A binder for this site faces a mixed chemical problem: it has to cover helices on which greasy leucine and isoleucine side chains lie among polar ones, and also meet a neighboring loop that offers aromatic rings, an arginine and exposed backbone. The target was a colicin D C-terminal domain-containing protein from unclassified Microcoleaceae, and the binder was a nanobody. All structures and binding effects described here were predicted by a model, and none should be taken as experimental results.

Target sequence, possibly one domain of the protein: MNFRKKSTPKKSKIIKSGKKCITKSGKKSRKHIKQSIKKRIYFQNKQLQEKFKHASDFGIQESWSLQNLTKFQIAIENHLQSSTTKVRRGTFRRMPVVHYFDPQTALNVFSDDKGYFISGWKLKENQLKAIIDTGNIGGG

Starting nanobody: QVQLVESGGGLVQAGGSLRLSCAASGFTIKTFIMAWYRQAPGKEREWVAAISPDGSLTKYADSVKGRFTISRDNAKNTVYLQMNSLKPEDTAVYYCYVLGGRGYWGQGTQVTVSA

Predicted complex (target, then binder):
């Protein structure tokens, strides 16, 4: 078993969503494109409420309310389903996480390794570079 | 496995009433915030109402305040929307939504309010 896999500095690009392949009729099933876009995580209400402080990064400028909390989760779900959102395993504060990040918007959402929502926000440039280069943010 | 099924929609004259139900299966709603959304043809889906897990806090869109009431019966795993004084502008497909979990949507029920 290779024990130090993630230490390689190469951006393994393992999550090359959207292989960019120009499809022709009749071969490659369309299901691959649609199914690979379905990125879903599990939300616990308390965690979502605690992370509402980041809702403005997702376009919700209003204060907390039941309406605006539902807007926040829906905005996170839309980010997860976006075709430009990429998936990278990494860390946050040395905890293993899965990042769902979009280089075009700089938004990132991350879950634990069991798929439970942890947090998300609009990345600063150095954070985005860290996710792309190593997958590790938050003082590792 | 997780399913939300809305029912109770239909055709009604302006000023009339309808009661929508959202029955959940495959999970228990009692720990989740539940919401109603609606979508008129050619428009974006819009929030209508939401209710806290124990029912103690409710919120409504301004366009429905005083006319619509959201409620829940956790023992029956069901959320309701009582719609009174209906207007043609309320015509839409109504969807149930679960905040939390994997963000589940129902299939929708059509409400049509004739002038």
């Amino acid at each position: 078993m290779n024990f130090r896999k993630k230490s390689t500095p190469k951006k393994s690009k393992i999550i090359k969503s959207g292989k960019k392949c120009i499809t022709k009729s009749g071969k490659k099933s369309r299901k691959h494109i649609k199914q690979s876009i379905k990125k879903r995580i599990y939300f616990q209400n308390k965690q979502l409420q605690e992370k509402f402080k980041h809702a403005s990064d997702f376009g919700i400028q209003e204060s907390w309310s039941l309406q605006n909390l539902t807007k926040f989760q829906i905005a996170i779900e839309n980010h997860l389903q976006s075709s430009t959102t990429k998936v990278r395993r990494g860390t946050f504060r040395r905890m293993p996480v899965v990042h769902y990040f979009d280089p075009q918007t700089a938004l990132n959402v991350f879950s634990d390794d069991k798929g439970y929502f942890i947090s998300g926000w609009k990345l600063k440039e150095n954070q985005l570079k860290a996710i792309i280069d190593t997958g590790n943010i938050g003082g590792g | 496995q997780v399913q939300l099924v809305e029912s109770g929609g239909g055709l009604v004259q302006a000023g009339g009433s309808l009661r929508l139900s959202c029955a959940a299966s495959g999970f228990t709603i009692k720990t989740f915030i539940m919401a109603w959304y609606r979508q008129a043809p050619g428009k974006e889906r819009e929030w209508v109402a939401a209710i806290s897990p124990d029912g103690s806090l409710t919120k409504y869109a301004d366009s429905v305040k005083g006319r619509f009431t959201i409620s829940r019966d956790n023992a029956k795993n069901t959320v309701y929307l009582q719609m009174n004084s209906l207007k043609p502008e309320d015509t839409a497909v109504y969807y149930c939504y679960v905040l939390g979990g994997r963000g589940y949507w129902g299939q929708g029920t059509q409400v049509t309010v004739s002038a």

Residues are numbered sequentially along each chain, with no antibody numbering scheme. Each mutant carried one swap in the nanobody and was compared with the parent sequence, meaning the best design up to that point.

The first swap was G100N, in CDR3, where the glycine backbone hydrogen-bonded to the target's Q73. The predicted loss was large. No reliable pose emerged, so new contacts could not be assigned. Glycine tolerates tight spaces and unusual backbone angles, and this position may have needed either property.

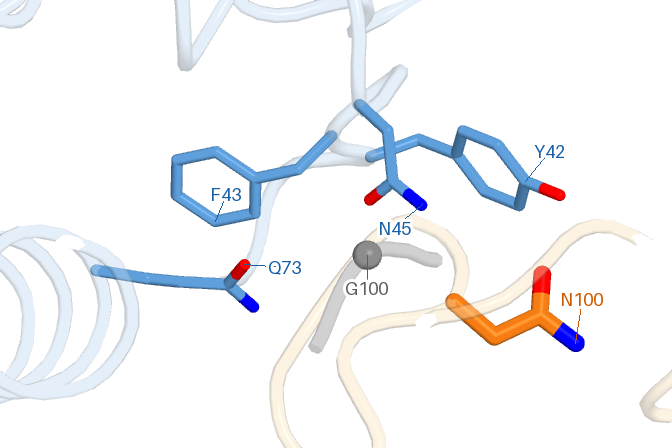
G100N overlaid on the parent's pose near target Y42, F43, N45 and Q73, with the old side chain in gray, the new one in orange and target residues in blue. Here and below, any dashes link polar atoms that lie close in one sampled model; the description keeps to bonds found in a majority of the models.

Next door, L99 nestled among the target's L48, L69, T70 and Q73. The L99W mutant underperformed badly in silico, and the model could not place it with confidence. A rigid double ring was probably a poor fit for the space leucine had filled.

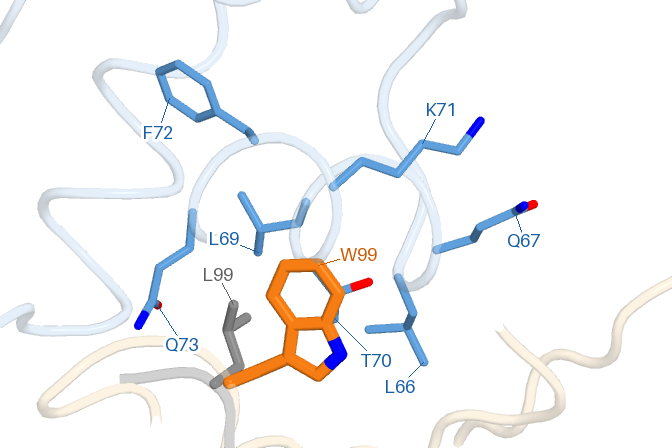
L99W overlaid on the parent's pose, beside target L66, L69, T70 and Q73.

G101T altered a glycine that made a backbone-to-backbone hydrogen bond with the target's F43. Predicted binding was reduced. The pose was uncertain, but threonine branches close to the main chain and may have disfavored the conformation that this pairing required.

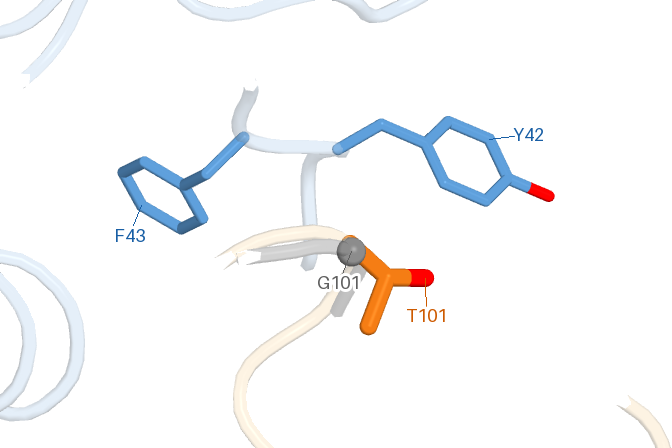
G101T with target Y42 and F43.

L99Y offered a single ring to the leucine's four target neighbors, L48, L69, T70 and Q73. The modelled interaction got much weaker, again without a trustworthy pose. Like tryptophan, tyrosine seemed to have the wrong shape for this recess.

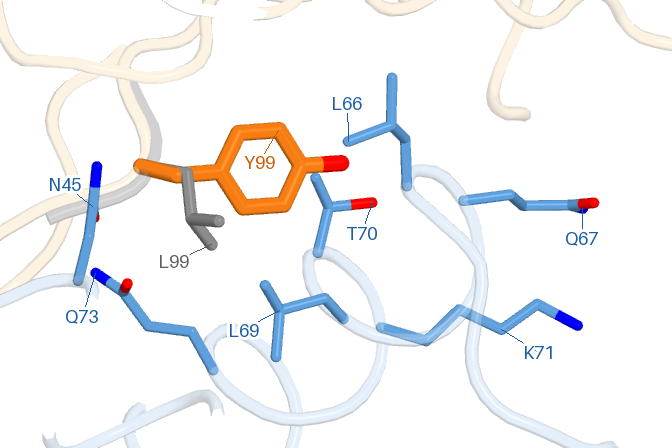
L99Y overlaid on the parent's pose, near target N45, L69, T70 and Q73.

G100F placed a hydrophobic ring on the glycine whose backbone bonded to the target's Q73. This swap was expected to hurt severely, and it left the binder's placement unresolved. Since polar and nonpolar replacements fared alike, the likely problem was having a side chain there at all.

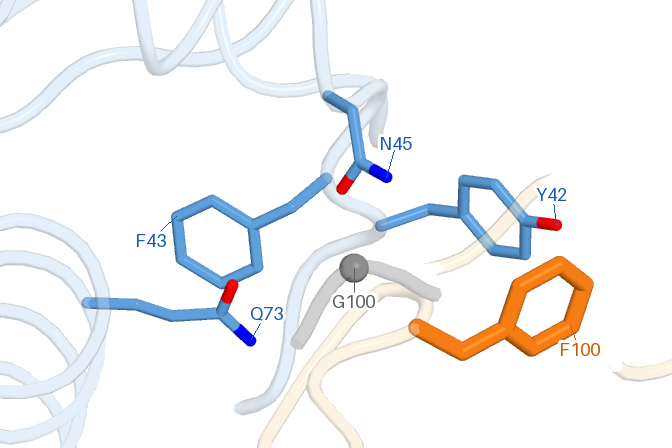
G100F overlaid on the parent's pose, among target Y42, F43, N45 and Q73.

Further along CDR3, R102 lay against the target's R40 and hydrogen-bonded to it through the binder's backbone. The R102Y mutant outperformed the parent sequence in silico and replaced it. In a shifted pose, tyrosine kept both interactions and also touched the target's I41 and Y42. The ring probably helped by covering more of the loop, and removing a positive charge beside an arginine may have contributed.

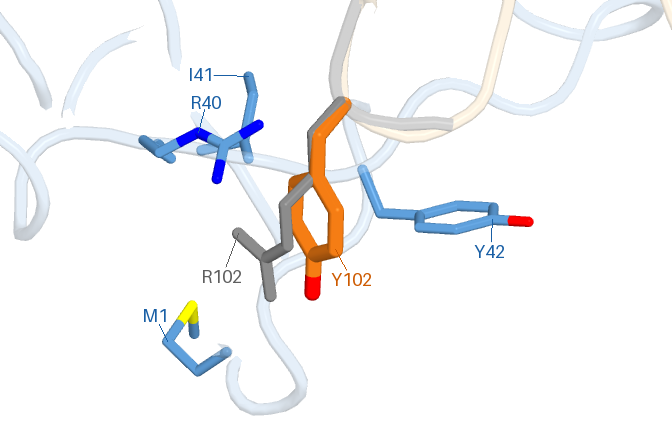
R102Y with target R40, I41 and Y42, the old binder superimposed on the new pose.

F32R changed a CDR1 residue that only grazed the target's Y42 and N45. Predicted binding improved, and R32 joined Y102 in the parent sequence. The arginine merely brushed target Y42, so the contacts did not explain the gain.

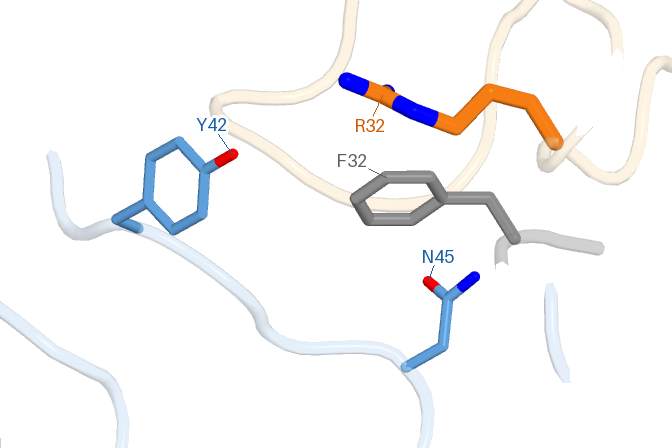
F32R near target Y42 and N45.

Y97F removed the hydroxyl from a CDR3 tyrosine that rested on the target's T70 and I74 and hydrogen-bonded to its Q73 and E77. Predicted binding was essentially unchanged, and the parent sequence kept tyrosine. Phenylalanine lost those hydrogen bonds but lay against target T70, Q73 and I74, while the binder's G103 backbone picked up a bond to E77. The hydroxyl appeared dispensable, perhaps partly because of that compensation.

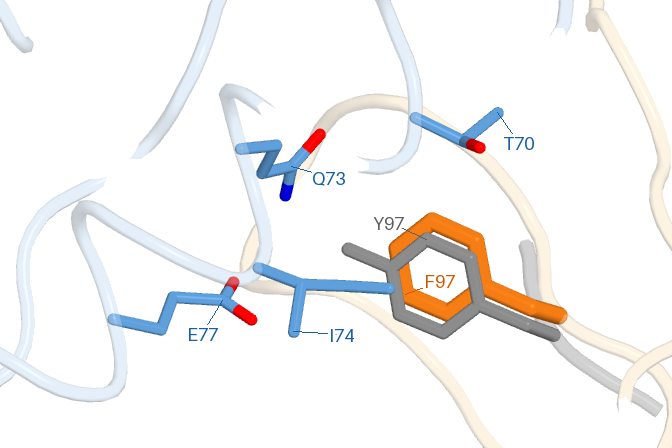
Y97F with target T70, Q73, I74 and E77.

G103 itself made only glancing contact with the target's R40, Q73 and E77. G103Y brought a predicted loss, even though the tyrosine reached the target's F43, E77 and L80 and hydrogen-bonded to its Q81. The added contacts may have come at the cost of a loop conformation that suited glycine.

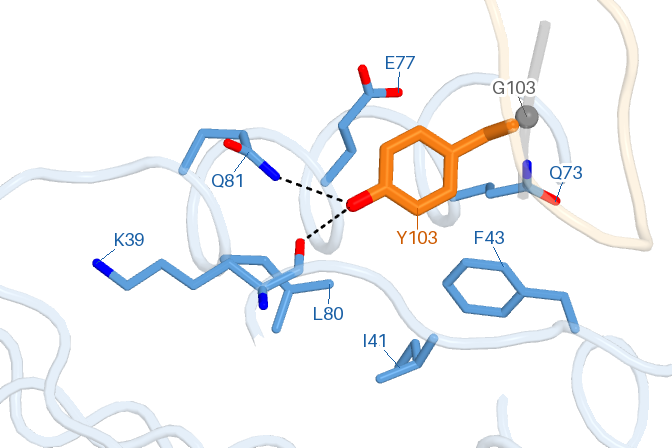
G103Y among target F43, E77, L80 and Q81.

In CDR2, A50V enlarged an alanine that touched the target's L66. The modelled interaction got much stronger, and V50 entered the parent sequence. Valine retained that contact and added the target's Q67. Its two extra methyl groups likely filled spare room beside the leucine, burying more nonpolar surface with little added flexibility.

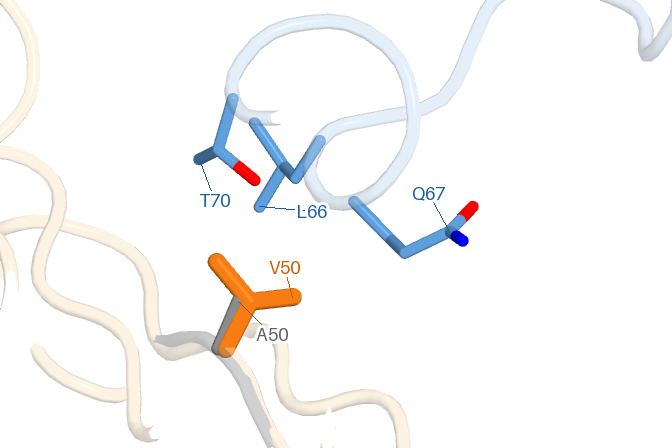
A50V with target L66, Q67 and T70.

L99I kept the size and greasiness of the leucine seated among target L48, L69, T70 and Q73, but moved its branch point. Predicted binding fell sharply. Isoleucine reached only T70, while the binder's V50 lost target Q67 and its Y97 lost target T70. The binder's Y104 gained packing and a hydrogen bond with target R40, apparently too little to compensate. Together with the aromatic mutants, this suggested that the recess selected for leucine's particular shape.

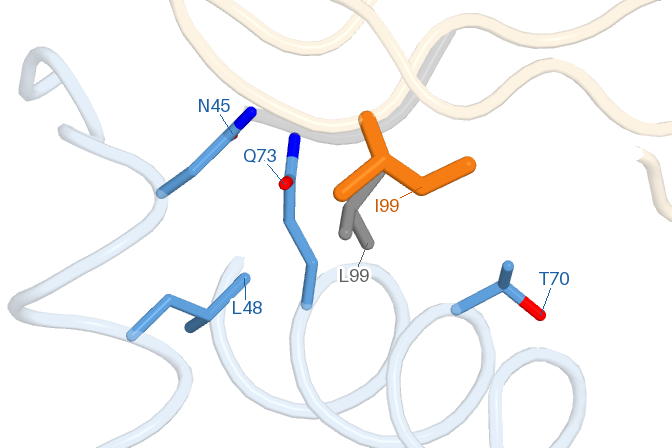
L99I with target N45, L48, T70 and Q73, the old binder superimposed on the new pose.

G103A added just a methyl group to the glycine that skimmed the target's R40, Q73 and E77. It underperformed in silico. The pose shifted, with alanine touching E77 and bonding to R40 through its backbone. Small and large side chains had now both been unfavorable here, consistent with a need for glycine's conformational freedom.

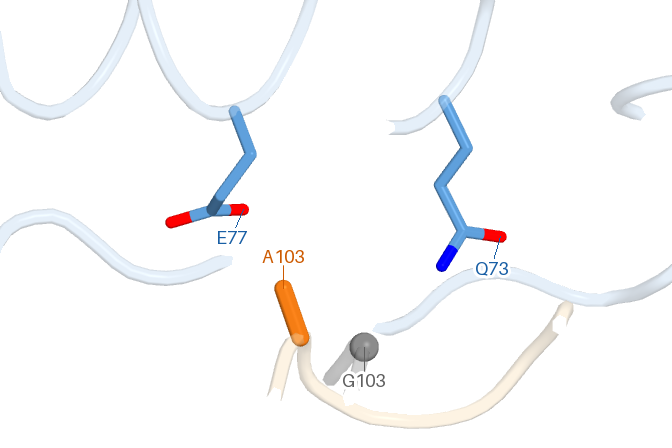
G103A beside target Q73 and E77.

Y102G removed the ring that covered the target's R40, I41 and Y42. This swap was expected to hurt. The backbone hydrogen bond to R40 survived but the packing vanished, supporting the inference that tyrosine's advantage came from the surface it covered.

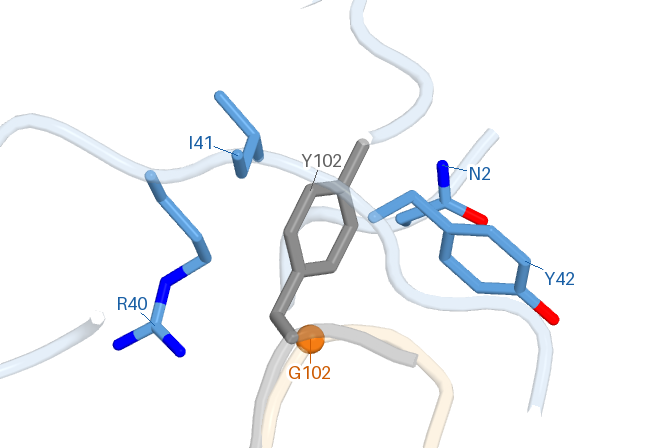
Y102G near target R40, I41 and Y42.

Y97L put an aliphatic side chain in place of the tyrosine that engaged the target's T70, Q73, I74 and E77. The result was a predicted loss. The pose moved, and leucine touched only I74. The binder's G103 gained a backbone bond to target R40, but its Y37 lost a hydrogen bond to target T70, and its L99 slipped off target L48 and L69. Since phenylalanine had been tolerated, the flat ring probably helped keep the neighboring residues seated.

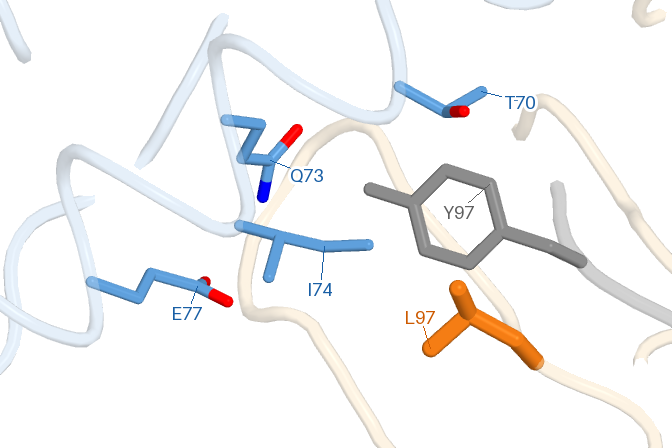
Y97L with target T70, Q73, I74 and E77.

I33M lengthened a CDR1 side chain that leaned on the target's L66. The modelled interaction weakened greatly. In a shifted pose, methionine touched target L66 and L69, and the binder's G103 backbone bonded to target R40. These additions did not explain the loss, though a long, flexible chain may have braced the interface less well than compact isoleucine.

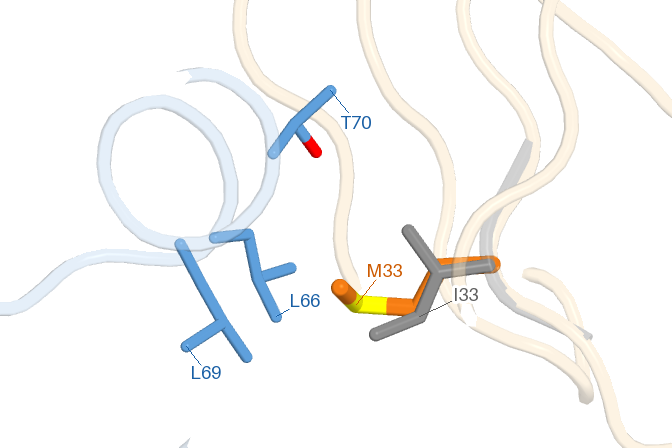
I33M with target L66, L69 and T70, the old binder superimposed on the new pose.

The best design overall combined R102Y, F32R and A50V. It far outperformed the starting nanobody in silico, and its interface was predicted with confidence.

Final nanobody: QVQLVESGGGLVQAGGSLRLSCAASGFTIKTRIMAWYRQAPGKEREWVAVISPDGSLTKYADSVKGRFTISRDNAKNTVYLQMNSLKPEDTAVYYCYVLGGYGYWGQGTQVTVSA

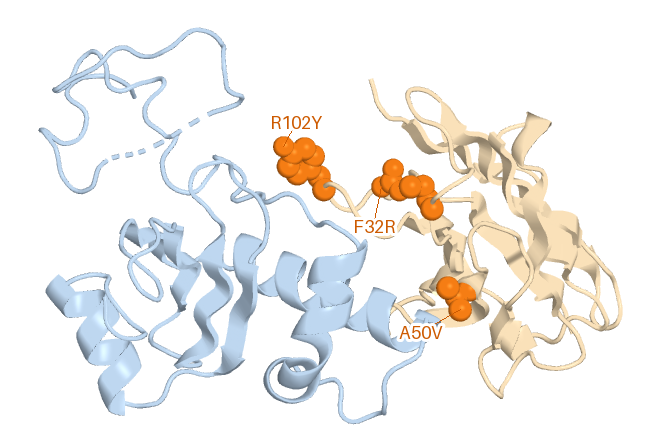
The final complex, with the target in pale blue, the binder in pale orange and the side chains that differ from the start as orange spheres.

Against the target's helices, the predictions favored closely fitted hydrophobic side chains: binder I33 and V50 at target L66, leucine at binder position 99 among target L48, L69, T70 and Q73, and tyrosine or phenylalanine at binder position 97 over target T70 and I74. The binder's Y37, W47, L57 and W105 completed this face but were never varied.

Along the target's loop and the adjoining helix, the predictions favored glycine at binder positions 100 and 101, whose backbones bonded to target Q73 and F43, and at position 103. They also preferred tyrosine at binder position 102, across target R40, I41 and Y42, and, for unclear reasons, arginine at binder position 32. They argued against adding side chains to those glycines, reshaping L99, lengthening I33, or giving up the rings at 97 and 102, even when a swap created new contacts.